The surface this nanobody covers is built from a few beta strands rich in leucine and phenylalanine, with a helix on one side and acidic loops around the rim. It belongs to a chromo domain-containing protein from Glossina, the tsetse fly.

The target sequence is: MENLDENPQEYIVERVEGKRIVDGRVQYLLKWSGYDSSANTWEPVENLNCPDLVARFEETAFENEFLDEIEAESRQGLEPLKILGLTLIQKRLIFLMQWKDEEGLSFLTAAEAYSKYPQLVIKFYEERVMWDSDEEDDDAQSDNRFEI

The starting nanobody is: QVQLVESGGGSVQAGGSLRLSCAASGSTSSINIMGWFRQAPGKEREGVAALIKIFGYTYYADSVKGRFTVSLDNAKNTVYLQMNSLKPEDTALYYCAATSGTWWRLKDSSGVDYWGQGTQVTVSA

This is the structural model for those sequences.
């Protein structure tokens, strides 16, 4: 482990931020709790005692590749049918789209969905809006309140 | 790097039930979608059902809706196909399929990365 040189009390790993291969050996870039990123060190896998943090990093790496594939995907010639769901991947909204004529399912970024299929996005959210039980009071709808 | 092993195929009378299993092993954390295709003699392979893991969403071909149910045991990386009210038209070789990609099509197998060997389902009148 690269020595942080100052108070050699406890070195607690905050997160894994990178991976590399040196001489056929895997190393991970560690962010240390209580230190800024300028103090990050590359450590060989056998020096680590943070399997959950390594697993989180590897999961994030797979998710980044998945997000890149979604952004690169072409949808030429496909007719949209319905948005089926919404989830978060690394704080980014990802929609599940169903295509017409049993063309299947694919994933869309929010940017693509909002830009290309705004009416389907609106319909998806409208179907999931919950209304207050006070709707019985007649407000003589005198304005167009809308929330998006 | 991902292996899919099906089980549970067999013969049954019309109206009967079968449950297919597909155990995934290897680098399964990269799998985004798992599901089932089938191929009847003289026909093209067609999508039957799929489970989209990050959404927990299941979808089905129109011909099997209401009769078939796909489910996943995440701890075992095993996808199931419960087939109820079976018809002679359901007779086919059933394949487990998986992808790490962003597509799943019912019309054809484009986008599938991994296939099982197939298990025969035969439904007699």

Every structure here is computed, and every effect on binding is a judgement drawn from a modelled interface rather than a measurement. Residues are numbered sequentially along each chain, without an antibody numbering scheme. Edits are always in the binder, and each variant is made from the best design so far, called the parent sequence.

Is the variant with p.Asn32Phe, p.Ile54Trp and p.Trp103His a poorer binder than the parent sequence? Yes, it is predicted to be poorer. In CDR1, Phe32 keeps the asparagine's contact with target Phe66 and adds target Phe62. In CDR2, Trp54 reaches target Glu63 but leaves target Phe107. In CDR3, His103 gives up the tryptophan's packing against target Leu78 and Trp99 for hydrogen bonds to target Ser106 and the nearby backbone. The new polar contacts may not repay the lost hydrophobic ones, though no single edit can be blamed.

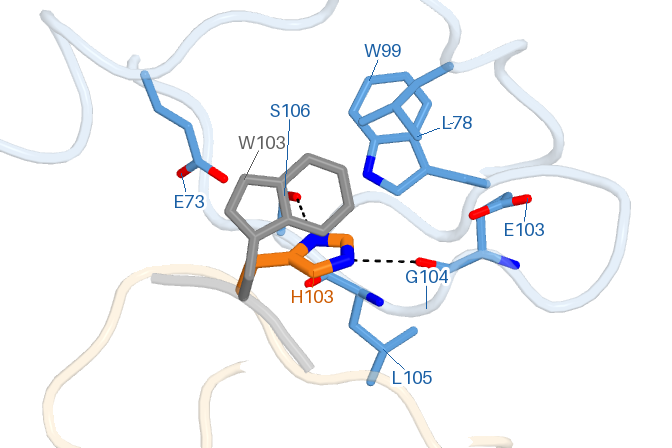
The p.Trp103His edit is shown near target Leu78, Trp99 and Ser106, with the old side chain gray, the new one orange and target residues blue. Only one of the repeated predictions is pictured each time, with dashes for its possible hydrogen bonds; some don't hold up in repeat predictions, and the text doesn't count them.

True or false: together, p.Gly101Ser, p.Trp103Gln and p.Lys107Asn change binding very little. False; predicted binding deteriorates. Within CDR3, position 101 only grazes the target before and after, while Gln103 lies against target Glu73 instead of Leu78, Trp99 and Ser106. Neutral Asn107 loses the lysine's salt bridge to target Glu103 and its hydrogen bond to the backbone of target Asp101. These losses may add up.

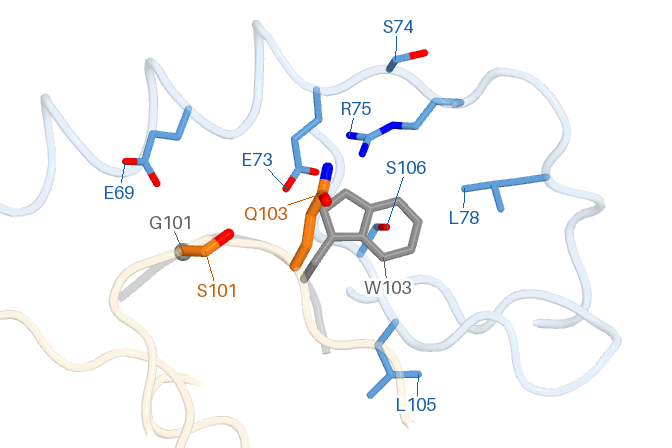
The p.Trp103Gln and p.Gly101Ser edits appear with target Glu69, Glu73 and Leu78.

Compare the variant carrying p.Phe55Arg, p.Tyr57Leu and p.Thr102Val with the parent sequence: which binds more tightly? The parent does, by a wide predicted margin. In the parent, binder Phe55 spreads over the target strands at Gly85 to Thr87, Ile94 to Leu96 and Phe107. Binder Tyr57 covers target Leu84 and Leu96, and binder Thr102 meets the helix. The variant cannot be placed reliably, so its contacts are unknown. A charged arginine on a largely hydrophobic patch is a plausible cause.

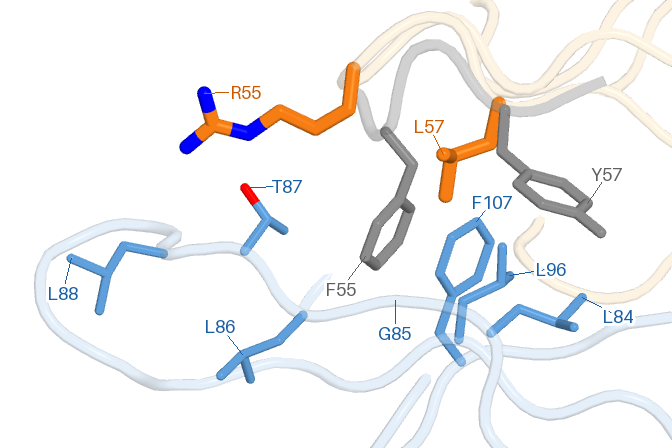
The p.Phe55Arg and p.Tyr57Leu edits are laid onto the parent's pose beside target Leu84, Leu96 and Phe107.

Is the p.Ile54Pro variant a poorer binder than the parent sequence? No, it is predicted to be better. The CDR2 isoleucine rests on target Phe66, Thr87, Ile89 and Phe107. Proline keeps the Phe107 contact and hydrogen-bonds through its backbone to target Thr87. Because its ring restricts the backbone, it may hold the loop, and neighbouring binder Phe55, in a shape that suits the strands. The edit is carried forward into the parent sequence.

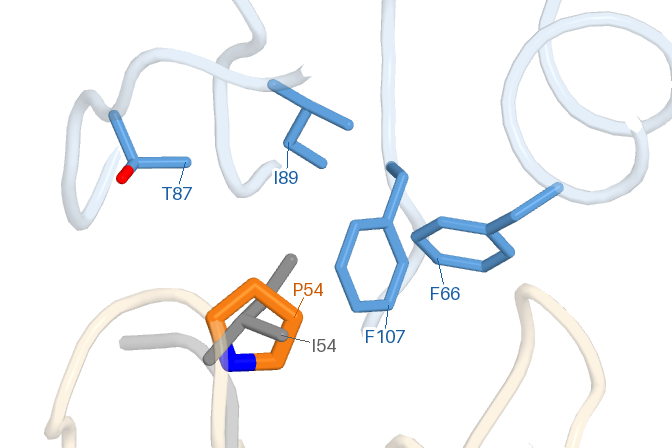
The p.Ile54Pro edit is shown among target Phe66, Thr87, Ile89 and Phe107.

True or false: p.Trp103Gln alone changes binding very little. True, according to the prediction, and the parent stays as it is. The binder's tryptophan leans on target Leu78 and Ser106, whereas glutamine lies against target Glu73 and hydrogen-bonds to it. An amide is a natural partner for a carboxylate, and the exchange appears roughly even.

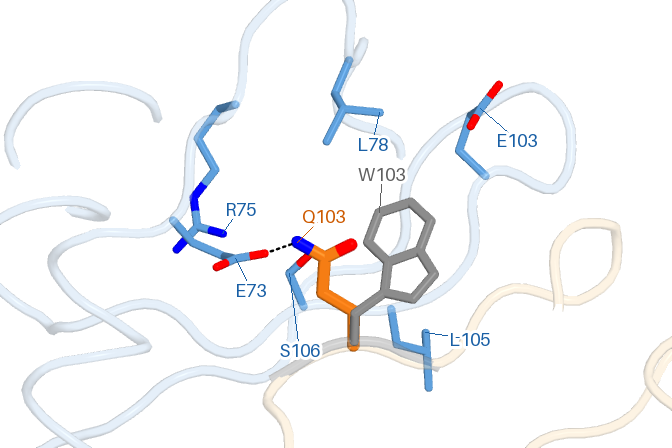
The p.Trp103Gln edit appears with target Glu73, Leu78 and Ser106.

Which binds more tightly, the parent sequence or the variant with p.Ser29Asp, p.Met34Leu and p.Lys107Asn? Neither; they look equivalent in the model. In CDR1, Asp29 settles against target Phe62, which serine only brushes, and position 34 has no lasting target contact with either side chain. Binder Asn107 again gives up the salt bridge to target Glu103. That pairing seems dispensable, perhaps because water competes for charges at the rim, unless the other edits mask its loss.

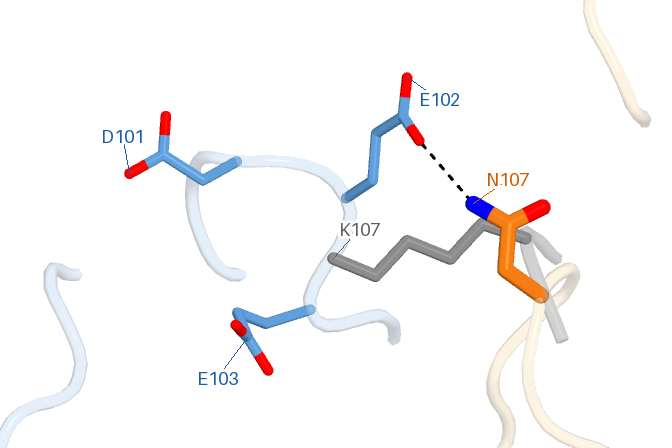
The p.Lys107Asn edit is shown beside target Asp101, Glu102 and Glu103.

Do p.Phe55Met, p.Thr102Leu and p.Trp103Leu make a poorer binder than the parent sequence? Yes, a far poorer one is predicted. Binder Met55 stays on the strands but misses target Gly85 and Leu86, which the flat ring covers. Binder Leu102 still meets the helix, yet loses the threonine's hydrogen bond to target Glu73 and its backbone pairing with target Phe107. Binder Leu103 trades target Leu78 for Leu105. All the new side chains are hydrophobic, which suggests that shape and hydrogen bonding matter here too.

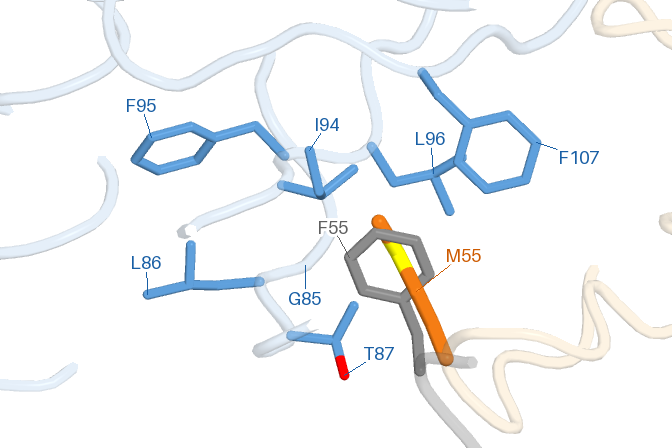
The p.Phe55Met edit is shown over target Gly85, Leu86, Leu96 and Phe107.

True or false: p.Ser100Arg makes little difference to binding. True; predicted binding is about the same. The CDR3 serine skims target Phe66 and Glu69, while the longer arginine reaches target Phe62. It forms no salt bridge despite the target's many acidic residues, which may be why the added charge brings no gain.

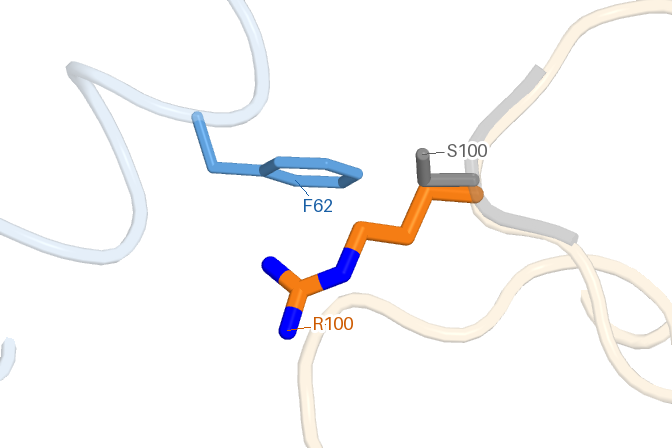
The p.Ser100Arg edit appears with target Phe62.

Compare the p.Thr28Ile variant with the parent sequence: which holds the target more tightly? Neither is predicted to have the edge. This CDR1 position makes no steady contact as threonine or isoleucine, so the extra hydrophobic surface apparently has nothing on the target to cover.

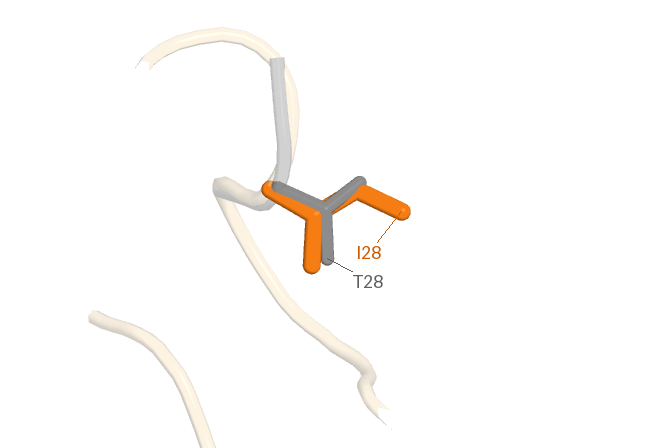
The p.Thr28Ile edit is shown with no target residue near enough to draw.

Is the variant with only p.Ser29Asp a poorer binder than the parent sequence? No, it is modelled as equivalent. Aspartate again turns a glancing touch on target Phe62 into closer contact. A carboxylate has little to offer a nonpolar ring, which may explain why the contact counts for so little.

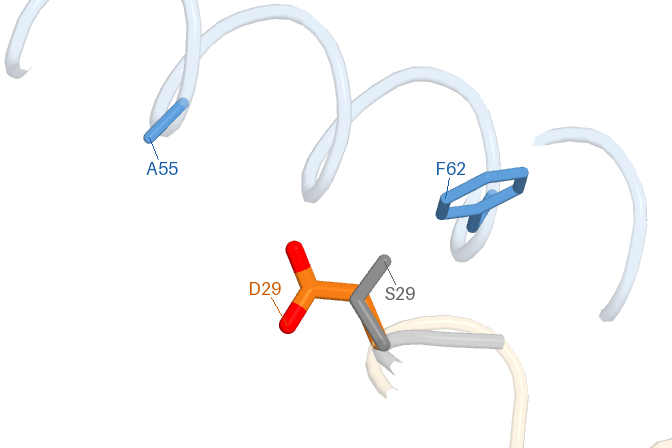
The p.Ser29Asp edit appears with target Ala55 and Phe62.

True or false: p.Gly101Tyr leaves binding nearly unchanged. False; predicted binding weakens. The binder's glycine lightly touches target Phe66, Glu69 and Phe107, and tyrosine finds no steady partner. Meanwhile, binder Ile33 loses target Phe107 and binder Thr102 loses target Glu69. The rigid ring may disturb its neighbours while contributing nothing itself.

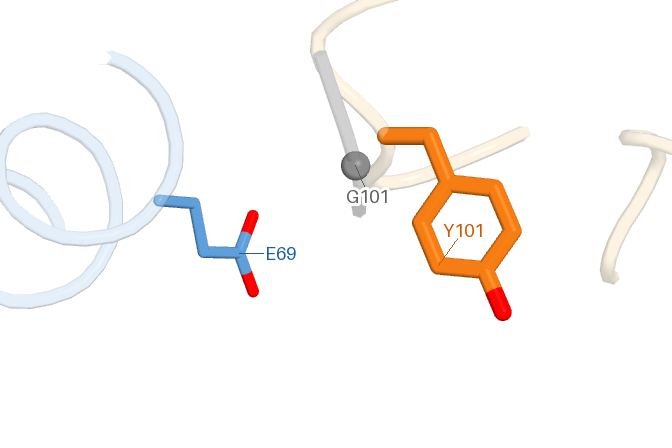
The p.Gly101Tyr edit is shown near target Glu69.

Set the variant with p.Thr28Ile, p.Trp103Gln and p.Leu106Gln beside the parent sequence: which binds more tightly? The variant does, in the prediction. Binder Ile28 remains off the interface. Binder Gln103 leaves target Leu78 and hydrogen-bonds to both Glu73 and Ser106 of the target. Binder Gln106, where leucine has no steady contact, lies along target Glu102 and Glu103 and pairs backbone to backbone with the latter. Framework Asp62 of the binder also engages target Glu102, although binder Pro54 loses its hydrogen bond.

Since p.Thr28Ile and p.Trp103Gln are each neutral alone, the gain probably comes from p.Leu106Gln or from the combination, with polar glutamine suiting the acidic loop. All three edits join p.Ile54Pro in the parent sequence.

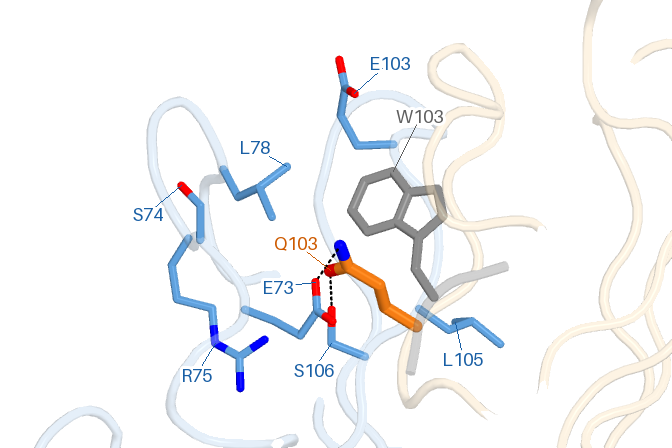
The p.Trp103Gln edit is shown among target Glu73, Leu78, Glu103 and Ser106.

Is the variant with p.Ile52Leu, p.Tyr57Asn and p.Thr102Ile a poorer binder than this new parent? Yes, it is predicted to be much poorer. Binder Leu52 keeps the isoleucine's partners, target Leu96, Leu105 and Phe107. Binder Asn57 gains a hydrogen bond to the backbone of target Leu84 but no longer packs against that residue or target Leu105. Binder Ile102 retains the threonine's contacts and adds target Glu73, while binder Gln103 stops packing there and binder Gln106 parts from target Glu103. Thinner coverage of the strands and an unsettled CDR3 could both contribute.

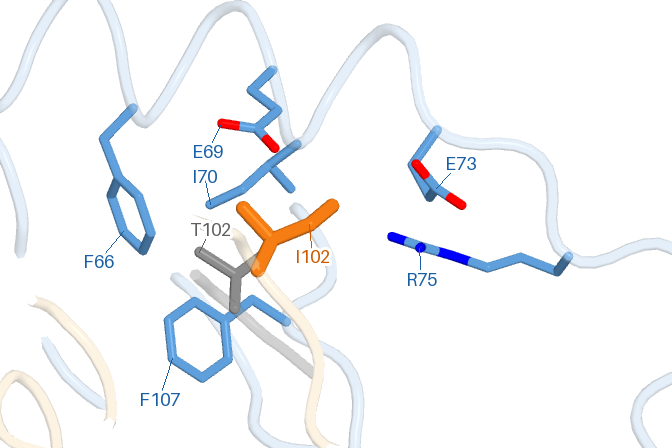
The p.Thr102Ile edit appears with target Phe66, Ile70, Glu73 and Phe107.

True or false: combining p.Ile33Val, p.Phe55Met and p.Gly101Lys hardly alters binding. False; predicted binding falls sharply. Binder positions 33 and 101 only skim the target before and after. Binder Met55 keeps the ring's partners except target Ile89. Elsewhere, binder Thr102 stops packing against target Phe107, and binder Gln103 loses its bond to target Ser106. Flexible methionine may fill the strand patch less well than phenylalanine, but these modest shifts do not fully explain so large a drop.

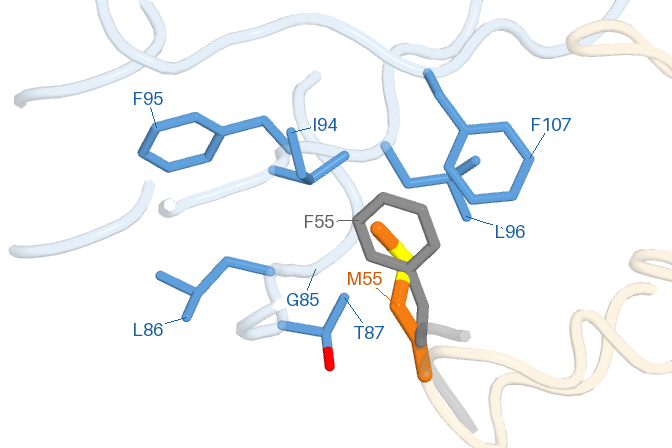
The p.Phe55Met edit is shown with target Thr87, Ile94, Leu96 and Phe107, the old binder laid onto the new pose.

Compare the variant carrying p.Tyr57Ile, p.Tyr59Asn and p.Arg105Tyr with the parent sequence: which is the tighter binder? Neither; the predictions are about level. Binder Ile57 leaves target Leu105 but still covers Leu84 and Leu96, and binder Asn59 keeps target Leu105 while losing Gly104. Binder Tyr105 stays on target Leu78 and exchanges the salt bridge with target Glu103 for a hydrogen bond to target Ser106. In this combination, a nonaromatic hydrophobic residue seems adequate at binder position 57.

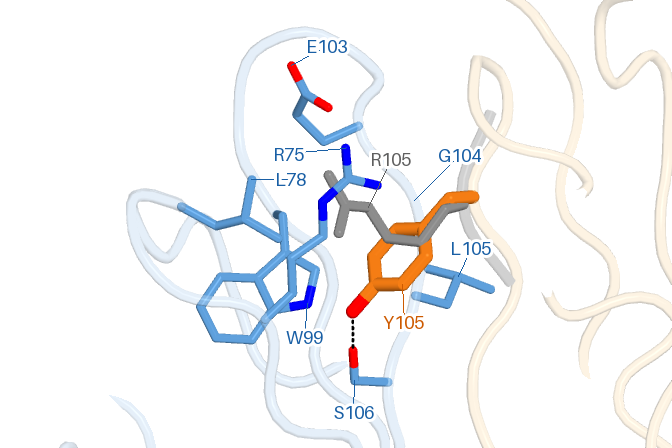
The p.Arg105Tyr edit appears with target Leu78, Glu103, Gly104 and Ser106.

Do p.Ile52Thr, p.Phe55Tyr and p.Thr102Tyr give a poorer binder than the parent sequence? Yes, far poorer by prediction. The smaller binder Thr52 loses target Leu105, while binder Tyr102 preserves the helix contacts and backbone pairing. The striking change is binder Tyr55, which retains only target Thr87 out of the whole strand patch. Burying a hydroxyl without a partner is costly and may push the ring out, although the edit is not tested alone.

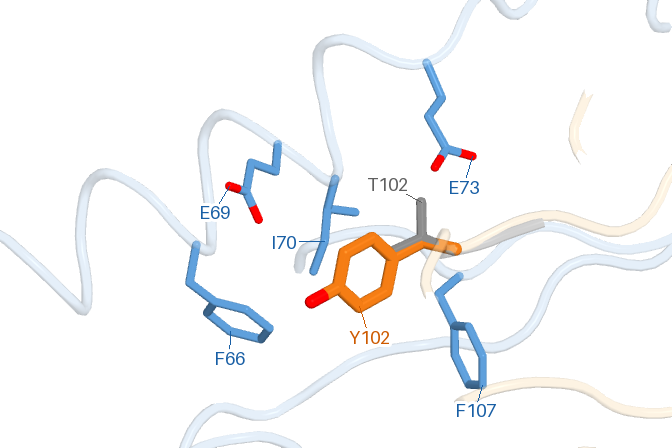
The p.Thr102Tyr edit is shown among target Phe66, Glu69, Ile70, Glu73 and Phe107.

True or false: p.Gly101Ala changes binding very little. True, as modelled. The binder's glycine makes only faint contact with target Glu69 and Phe107, and alanine makes none that persists. CDR3 apparently accommodates a methyl group without profiting from it.

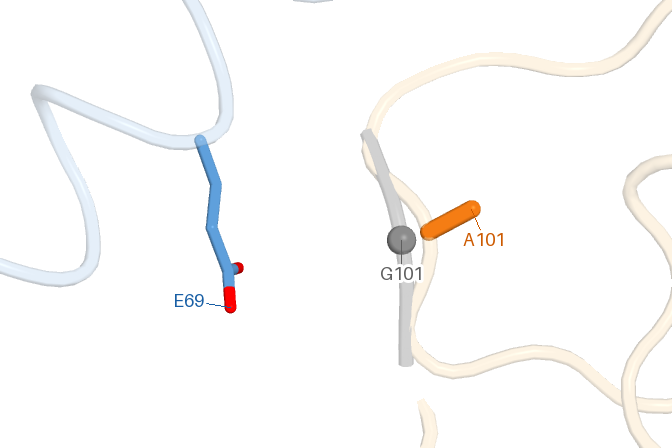
The p.Gly101Ala edit appears near target Glu69.

Compare the p.Gly101Arg variant with the parent sequence: which binds more tightly? Neither; their computed binding is similar. Arginine replaces the glycine's faint contacts with an equally faint one to target Glu73. Since so long a side chain is tolerated, size alone is unlikely to explain the tyrosine result at this position, though that variant has a different parent.

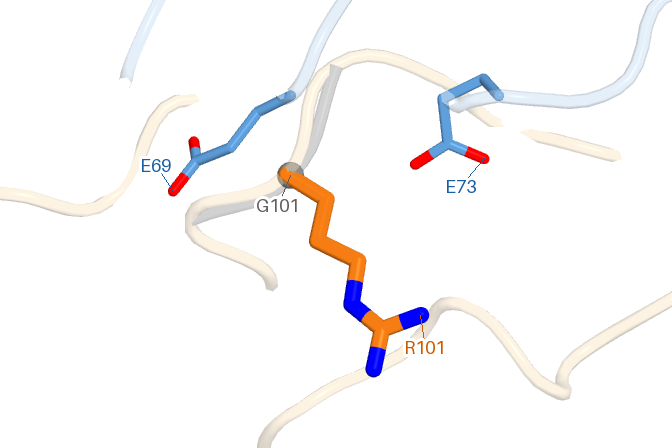
The p.Gly101Arg edit is shown with target Glu69 and Glu73.

The best design overall carries p.Thr28Ile, p.Ile54Pro, p.Trp103Gln and p.Leu106Gln. It is predicted to bind far better than the starting nanobody, and its interface is modelled with confidence.

Its sequence is: QVQLVESGGGSVQAGGSLRLSCAASGSISSINIMGWFRQAPGKEREGVAALIKPFGYTYYADSVKGRFTVSLDNAKNTVYLQMNSLKPEDTALYYCAATSGTQWRQKDSSGVDYWGQGTQVTVSA

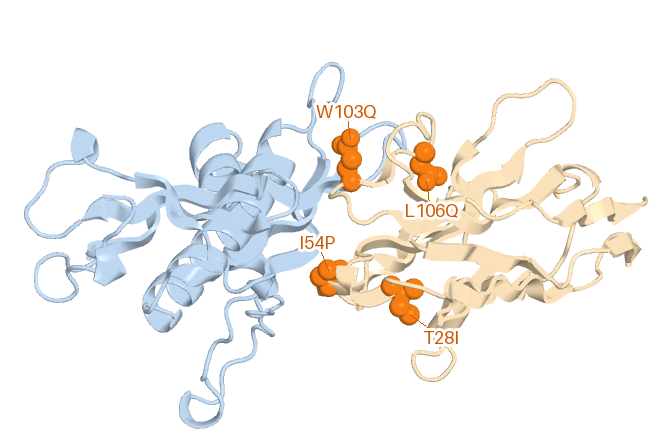
The final complex is shown with the target pale blue, the binder pale orange and the side chains that differ from the start as orange spheres.

Against this target, the predictions favor a CDR2 that covers the strands around target Leu96 and Phe107 with hydrophobic side chains. That means binder Phe55 at the centre, Ile52 beside it, and tyrosine or perhaps isoleucine at 57. Proline at binder position 54 is the only edit predicted to help on its own. In CDR3 they favor the small, polar Thr102 against the target helix, backbone pairing from binder Thr102, Trp104 and Gln106 to target Phe107, Leu105 and Glu103 respectively, and glutamines at binder positions 103 and 106 facing the acidic rim.

The predictions argue against replacing binder Phe55 or Thr102: every variant that does so fares far worse, although each carries other edits too. Tyrosine at binder position 101 is also best avoided. Little is expected from the edits tried at binder positions 28 and 29 on their own, or from adding arginine at 100 or 101 merely because the target is acidic.